Mutating a nanobody against a carrier domain-containing protein

The starting design is a nanobody that sits across the loops and neighboring helices of a carrier domain-containing protein from Gammaproteobacteria. All structures here are computed, so read every effect on binding as a prediction, not a measurement.

Target: MSNQRQKIFHYIVHTILLERLELADDGYTATDFSEQTLLLSEGGLGLDSVDALDLLVGLERAYGLEPIEIEGDFIEQHFASIAAVIDMVQARLPVAV

Starting nanobody: DVQLVESGGGLVQAGGSLRVSCAASGRTPSIKGVGWFRQAPGKEREFVAAIKRFRGKTYYADSVKGRFTISRDSAKNTVYLQMNSLKPEDTAVYYCAARGNLWVDSVSEPENYNYWGQGTQVTVSS

Modelled complex:
């Protein structure tokens, strides 16, 4: 498990899920989440497309990602789980780690 | 370490209403969703309704949409199922179930729930 992957996970959980999307107000804590956490499915968090876009914009700014064209099933593919989001970010990071 | 106790079942005439309750105790902050399932004799356990901790989002089986309402009172750690316009085919043992993880794809599968109550009988006479 890479240090970079852990930092991205931590940012997603703390800054975006708990704070920005206010899961902390619903009583969630960081220990409720793992890379297996499903974001879109009704058995997971059940985020809608607006939530997913908000998450994406936050990550683009935090990690200096090139703006992403949202086409076809991009959201369904890359935002299915926290692991999928991390994979997407890692594939698009600038060269430094 | 989570216990669920259903109450409120009973006998009611068709067209009537009944509210069943699911009281949770123990490690209740670990609960991420609560579901109601029902099982009639000789049939498989069937999804009825679920409520998610996040934003209180609700889900219903098609057979109960518009008649049943799931809700929660977080202060009492209790989830309710208000059943209106009851039909004889609603007759079943109603089970409350809770789950503590976010890594399953559906709210409607019994195997996705970690904790189960003992059930409460609902009987709808014609």
């Amino acid at each position: 498990m890479s240090n970079q992957r852990q930092k991205i996970f931590h940012y997603i959980v703390h800054t975006i899920l708990l704070e920005r999307l206010e899961l902390a107000d619903d009583g969630y804590t960081a220990t409720d989440f793992s890379e297996q956490t499903l974001l879109l499915s009704e058995g997971g968090l059940g985020l809608d497309s607006v939530d997913a876009l908000d998450l994406l914009v936050g990550l683009e700014r935090a990690y200096g990602l090139e703006p992403i064209e949202i086409e076809g099933d991009f959201i369904e593919q890359h935002f299915a789980s926290i692991a999928a989001v991390i994979d997407m970010v890692q594939a698009r990071l600038p060269v430094a780690v | 370490d989570v216990q669920l106790v259903e109450s409120g079942g009973g006998l009611v005439q068709a067209g009537g209403s009944l509210r069943v309750s699911c009281a949770a105790s123990g490690r209740t902050p670990s609960i991420k969703g609560v579901g109601w399932f029902r099982q009639a004799p000789g049939k498989e356990r069937e999804f009825v309704a679920a409520i998610k901790r996040f934003r209180g989002k609700t889900y219903y089986a098609d057979s109960v949409k518009g008649r049943f309402t799931i809700s929660r009172d977080s202060a009492k750690n209790t989830v309710y199922l208000q059943m209106n316009s009851l039909k004889p085919e609603d007759t079943a043992v109603y089970y409350c179930a809770a789950r503590g993880n976010l890594w399953v794809d559906s709210v409607s599968e019994p195997e996705n729930y970690n904790y189960w109550g003992q059930g409460t009988q609902v009987t709808v006479s014609s």

Numbering runs sequentially along each chain, with no antibody scheme. In CDR1, Lys32 forms a salt bridge with target Asp32. In CDR2, Arg53 and Phe54 lie against target Tyr28, Phe54 also reaches target Leu23 and Leu47, and Arg55 pairs with target Asp51. CDR3 follows the target loop from Phe33 to Leu45, using both side chains and backbone. This design is our first reference, and any variant that improves on the reference replaces it.

K52A+E111S is predicted to bind far better. Binder Lys52 hydrogen-bonds to the backbone of target Glu42, Gly44 and Leu45, whereas Ala52 has no steady contact. Binder position 111 has none before or after, and Arg55 loses a backbone hydrogen bond to target Asp26. Lost contacts don't explain a gain. Burying the lysine may cost more than its bonds repay, but neither mutation is tested alone. Both carry forward.

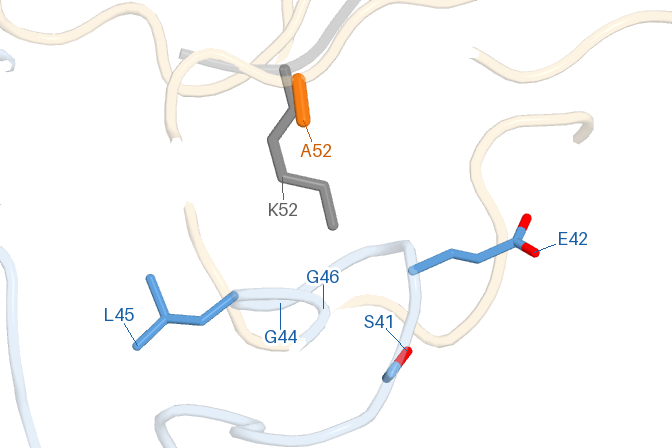
K52A near target Glu42, Gly44 and Leu45, with the old side chain in gray, the new one in orange and target residues in blue. Each close-up shows one of several predicted models, with close polar atoms joined by dashes; the text goes by what most predictions agree on, which may be fewer bonds.

K32P+N101L is predicted to bind far worse. In the reference, binder Lys32 rests on target Tyr28 and pairs with Asp32, while binder Asn101 only grazes target Gly43. The variant has no reliable placement. Proline removes the charge and constrains the backbone, either of which could hurt, though the leucine may contribute.

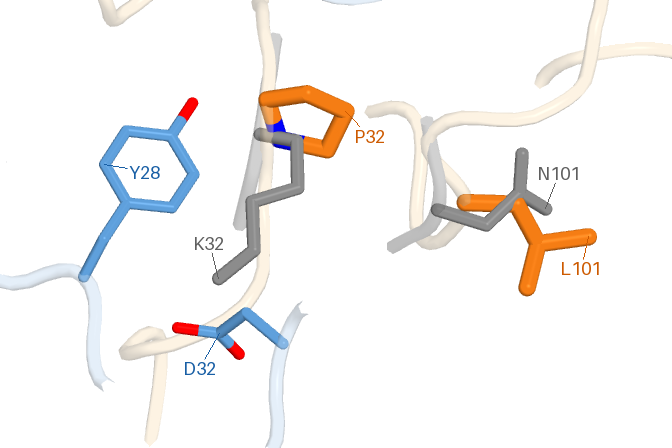
K32P+N101L with target Tyr28 and Asp32.

With R55P+K57Y, predicted binding is far worse, and the nanobody finds no convincing pose. Proline cannot replace the salt bridge from binder Arg55 to target Asp51, and tyrosine adds a bulky ring where binder Lys57 just brushes target Gly46. Either could unsettle CDR2.

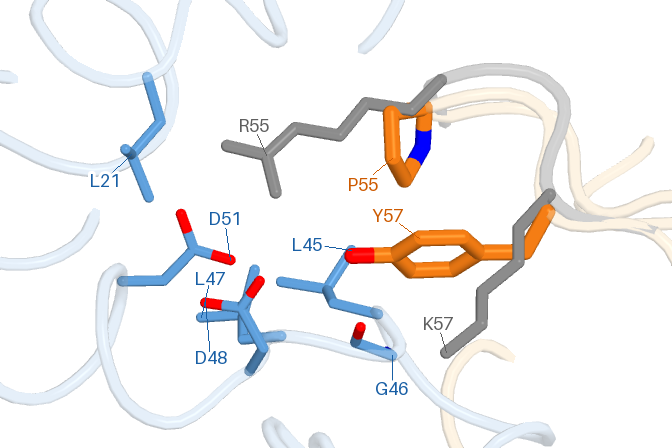
R55P+K57Y laid onto the reference pose, near target Gly46, Leu47 and Asp51.

L102I+V107A is also predicted to bind far worse. Binder Leu102 nestles among target Tyr28, Phe33, Thr37, Gly44 and Leu45, and its backbone bonds to that of target Leu38. Binder Val107 lies against target Glu42. Without a dependable pose for the variant, I can only suggest that isoleucine's branching fits poorly, or that alanine gives up useful packing.

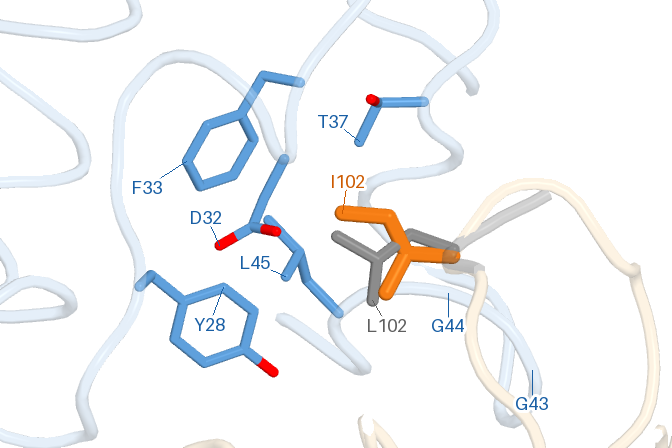
L102I among target Tyr28, Phe33, Thr37 and Leu45.

For R53Y+V107T, the prediction is worse binding. Binder Arg53 hydrogen-bonds to the backbone of target Asp26 and leans on Tyr28, but the new tyrosine hardly reaches that ring. Binder Thr107 keeps valine's contacts with target Glu42 and adds a hydrogen bond, while binder Phe54 shifts from target Leu47 to Leu45. The loss at 53 probably outweighs any gain at 107.

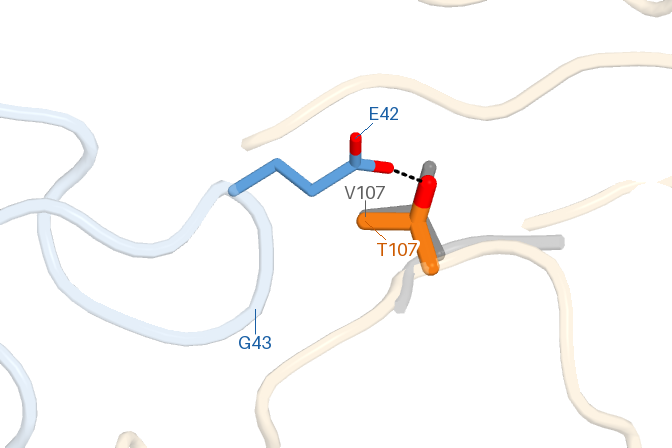
V107T beside target Glu42 and Gly43.

R55G+Y59R is predicted to bind far worse, with no settled pose. Glycine removes the salt bridge to target Asp51 and may loosen CDR2. Arginine could in principle pair with target Glu42, where binder Tyr59 rests, but the combination shows no sign of a rescue.

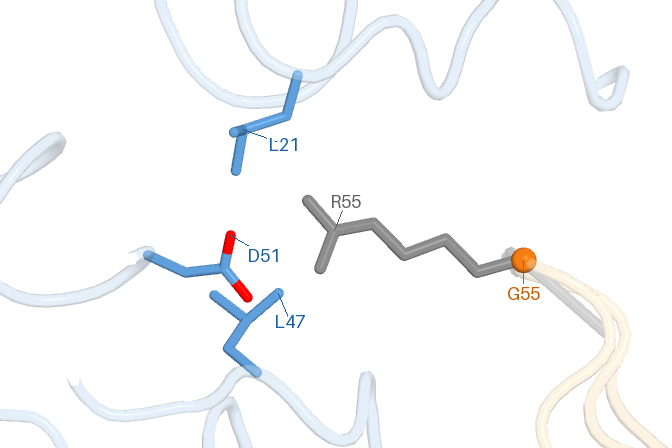
R55G laid onto the reference pose, near target Leu21, Leu47 and Asp51.

On its own, W103F is predicted to bind far worse. Binder Trp103 lies against target Gln36, and with phenylalanine the complex cannot be placed confidently. That modest contact doesn't explain so large a drop, although a ring with no polar group may suit these polar surroundings poorly.

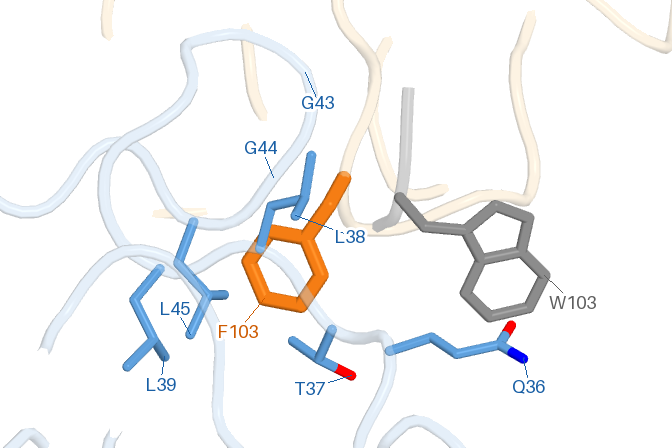
W103F laid onto the reference pose, beside target Gln36, Thr37 and Leu38.

F54Y+R55K gives far worse predicted binding and no trustworthy pose. Tyrosine brings a hydroxyl to the greasy patch of target Leu23, Tyr28 and Leu47 that binder Phe54 covers. Lysine keeps the charge facing target Asp51 but lacks arginine's reach and forked geometry. Either change could be responsible.

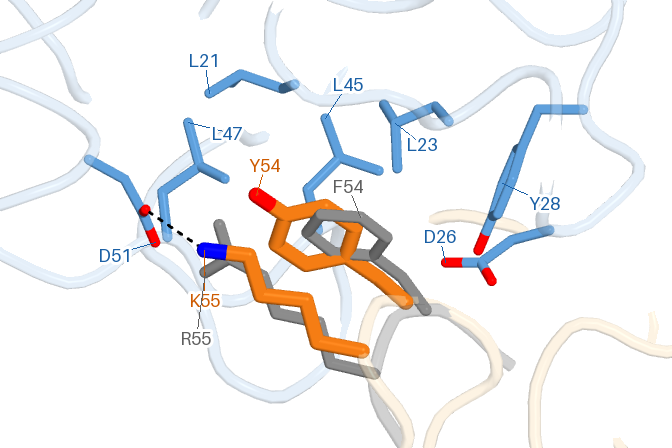
F54Y+R55K with target Leu23, Tyr28, Leu47 and Asp51.

W103E is predicted to bind better. Binder Glu103 keeps the packing against target Gln36 and adds a hydrogen bond to target Ser34. A large ring is evidently unnecessary, and I infer that an acidic side chain suits this polar edge, though the new bond need not be the reason. This variant becomes the reference.

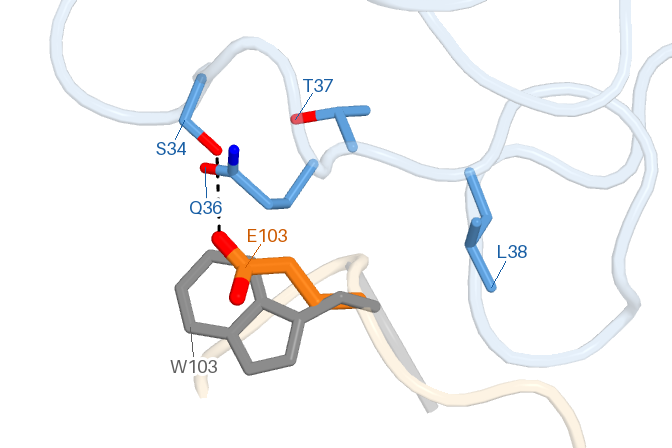
W103E beside target Ser34 and Gln36.

L102R makes predicted binding far worse. Binder Leu102 fits against target Phe33, Thr37, Gly44 and Leu45, while the arginine variant has no reliable pose. The likely problem is forcing a long, charged side chain into a largely nonpolar hollow.

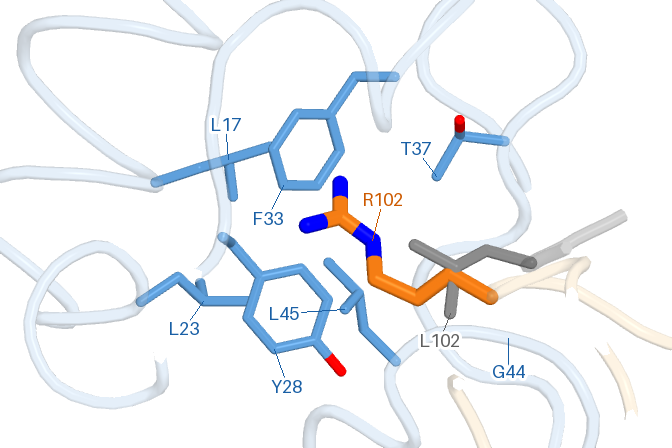
L102R laid onto the reference pose, among target Tyr28, Phe33, Thr37 and Leu45.

L102I+E103R is predicted to bind far worse. Binder Ile102 touches target Tyr28, Asp32, Phe33 and Thr37, but loses leucine's contacts with Gly44 and Leu45 and the backbone bond to Leu38. Binder Arg103 still bonds to target Ser34 and lies against Gln36 and now Thr37, and binder Lys57 gains a bond to the backbone of target Gly46. Poorer seating at 102 is a plausible cause, as is the charge reversal at 103.

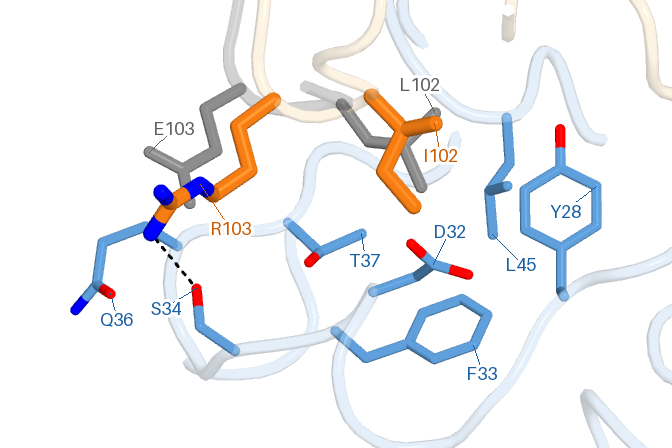
L102I+E103R with target Phe33, Ser34, Gln36 and Thr37.

R53A+F54E comes out worse in predicted binding. Binder Ala53 gives up arginine's hold on target Asp26 and Tyr28. Binder Glu54 leaves target Leu23 and Leu47 for Asp26, Gly27 and Tyr28, close to the like charge of Asp32. Binder Arg55 finds new contacts but loses its salt bridge to target Asp51, and binder Lys32 comes off target Tyr28. The rearrangement suggests that this acidic and hydrophobic surface accommodates a carboxylate poorly.

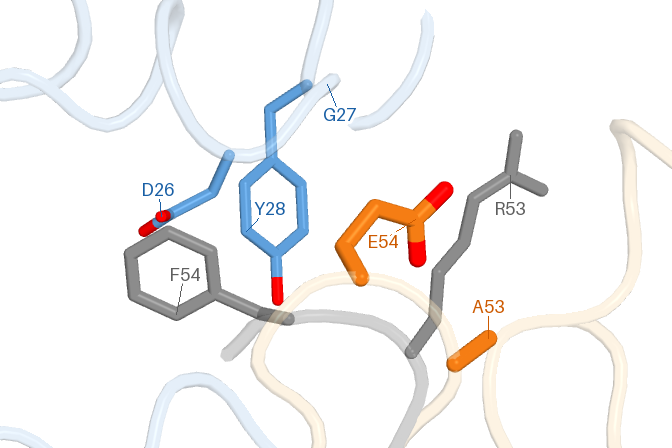
R53A+F54E near target Asp26, Gly27 and Tyr28, with the reference laid onto the new pose.

Y59M+E103D is predicted to bind better. Binder Met59 rests on target Glu42 as tyrosine did, and Asp103 stays against target Gln36 without the bond to Ser34. Elsewhere, binder Arg53 gains a salt bridge to target Asp26, and binder Lys57 reaches target Glu42 and the backbone of Leu40. In exchange, binder Phe54 loses target Tyr28, and binder Val104 and Asp105 lose backbone bonds to target Ser41. The benefit may come from this resettling, and I can't assign it to either mutation. Both enter the reference.

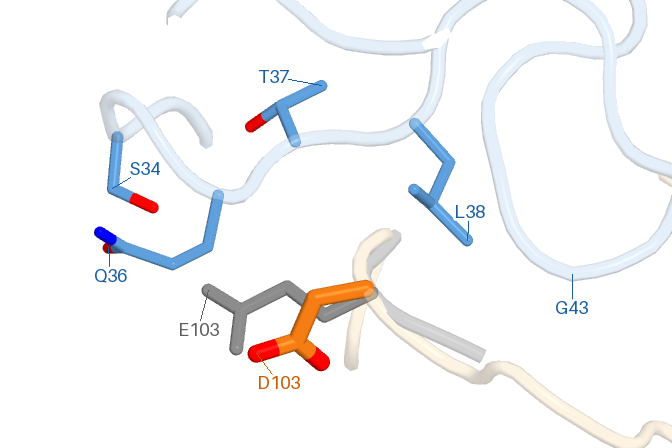
E103D beside target Ser34, Gln36 and Thr37.

For L102M+D103Y, predicted binding is far worse, and no clear pose emerges. Methionine replaces the leucine seated against target Phe33 and Leu45 with a more flexible chain, and tyrosine replaces the acid beside target Gln36 with a ring. The drop fits a preference for an acid at binder position 103, without isolating it.

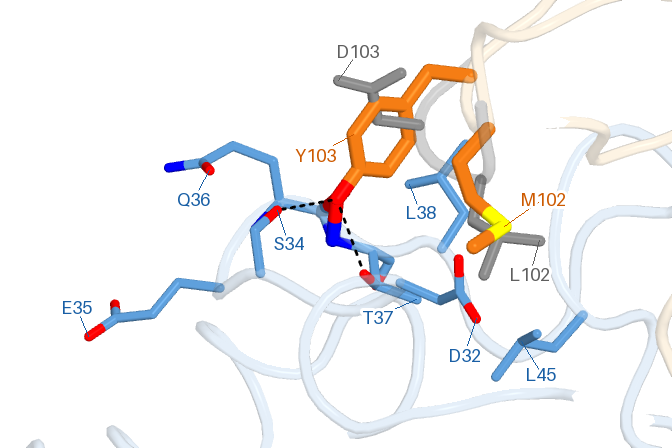
L102M+D103Y with target Asp32, Gln36, Thr37 and Leu45.

R53E+L102M is predicted to bind worse. Binder Met102 keeps all of leucine's contacts and adds target Tyr28, while binder Phe54 picks up target Leu45. Binder Glu53, however, loses the salt bridge and hydrogen bond to target Asp26 and only skims Tyr28. Since methionine can evidently occupy the hollow, the charge reversal is the likelier cause.

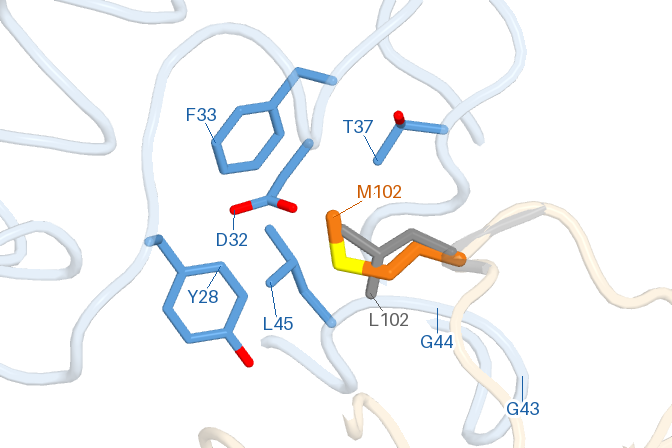
L102M among target Tyr28, Phe33, Thr37 and Leu45.

With K57R+V104L, the nanobody is predicted to bind worse. Binder Arg57 keeps lysine's contacts with target Leu40, Glu42 and Gly46 and adds a salt bridge to Glu42. Binder Leu104 preserves valine's packing and backbone bond with target Gly43. The contacts don't explain the decline, and the reference stands.

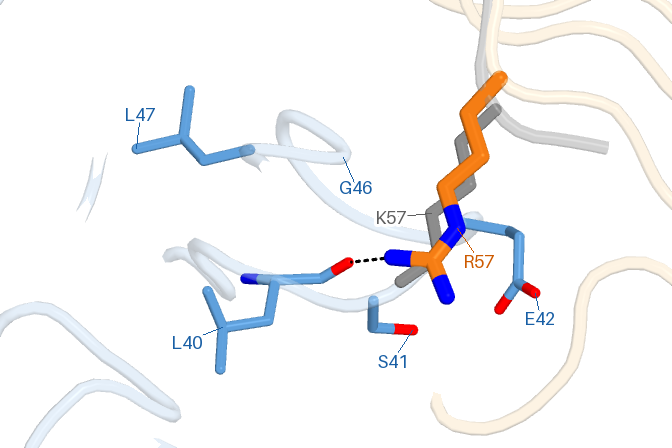
K57R near target Leu40, Glu42 and Gly46.

The best design carries K52A+Y59M+W103D+E111S. It has a confidently modeled interface and is predicted to bind far better than the start.

Final nanobody: DVQLVESGGGLVQAGGSLRVSCAASGRTPSIKGVGWFRQAPGKEREFVAAIARFRGKTMYADSVKGRFTISRDSAKNTVYLQMNSLKPEDTAVYYCAARGNLDVDSVSEPSNYNYWGQGTQVTVSS

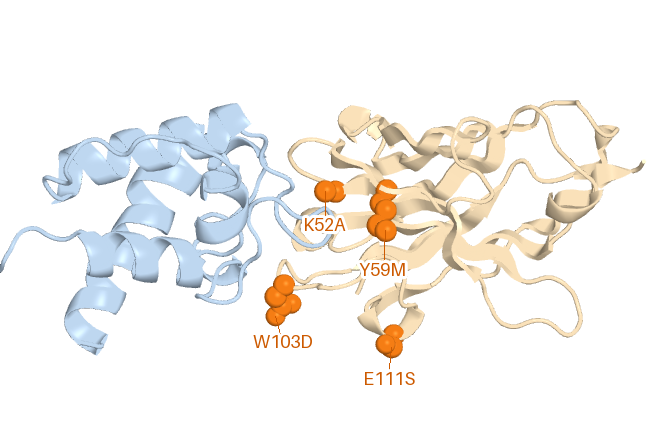
The final complex, with the target in pale blue, the binder in pale orange and side chains that differ from the start as orange spheres.

For this target, the predictions favor hydrophobic anchors bordered by complementary charges. Binder Leu102 fills the hollow by target Phe33 and Leu45, and binder Phe54 covers target Leu23 and Leu47. Around them, binder Lys32, Arg53 and Arg55 meet target Asp32, Asp26 and Asp51, respectively, while backbone bonds from binder Leu102 and Val104 tie CDR3 to target Leu38 and Gly43. Near target Glu42, the favored binder has a small Ala52 alongside Lys57, Met59 and Val107. At binder position 103, facing target Gln36, an acidic side chain does best.

The clearest things to avoid in the binder are arginine at 102 and phenylalanine at 103, each tested alone. Paired mutations also argue, less directly, against isoleucine at 102, a polar group at 54, and replacing the basic residues at 32, 53 or 55. Chemically similar substitutions are not automatically safe here, and an added hydrogen bond or salt bridge does not guarantee better predicted binding.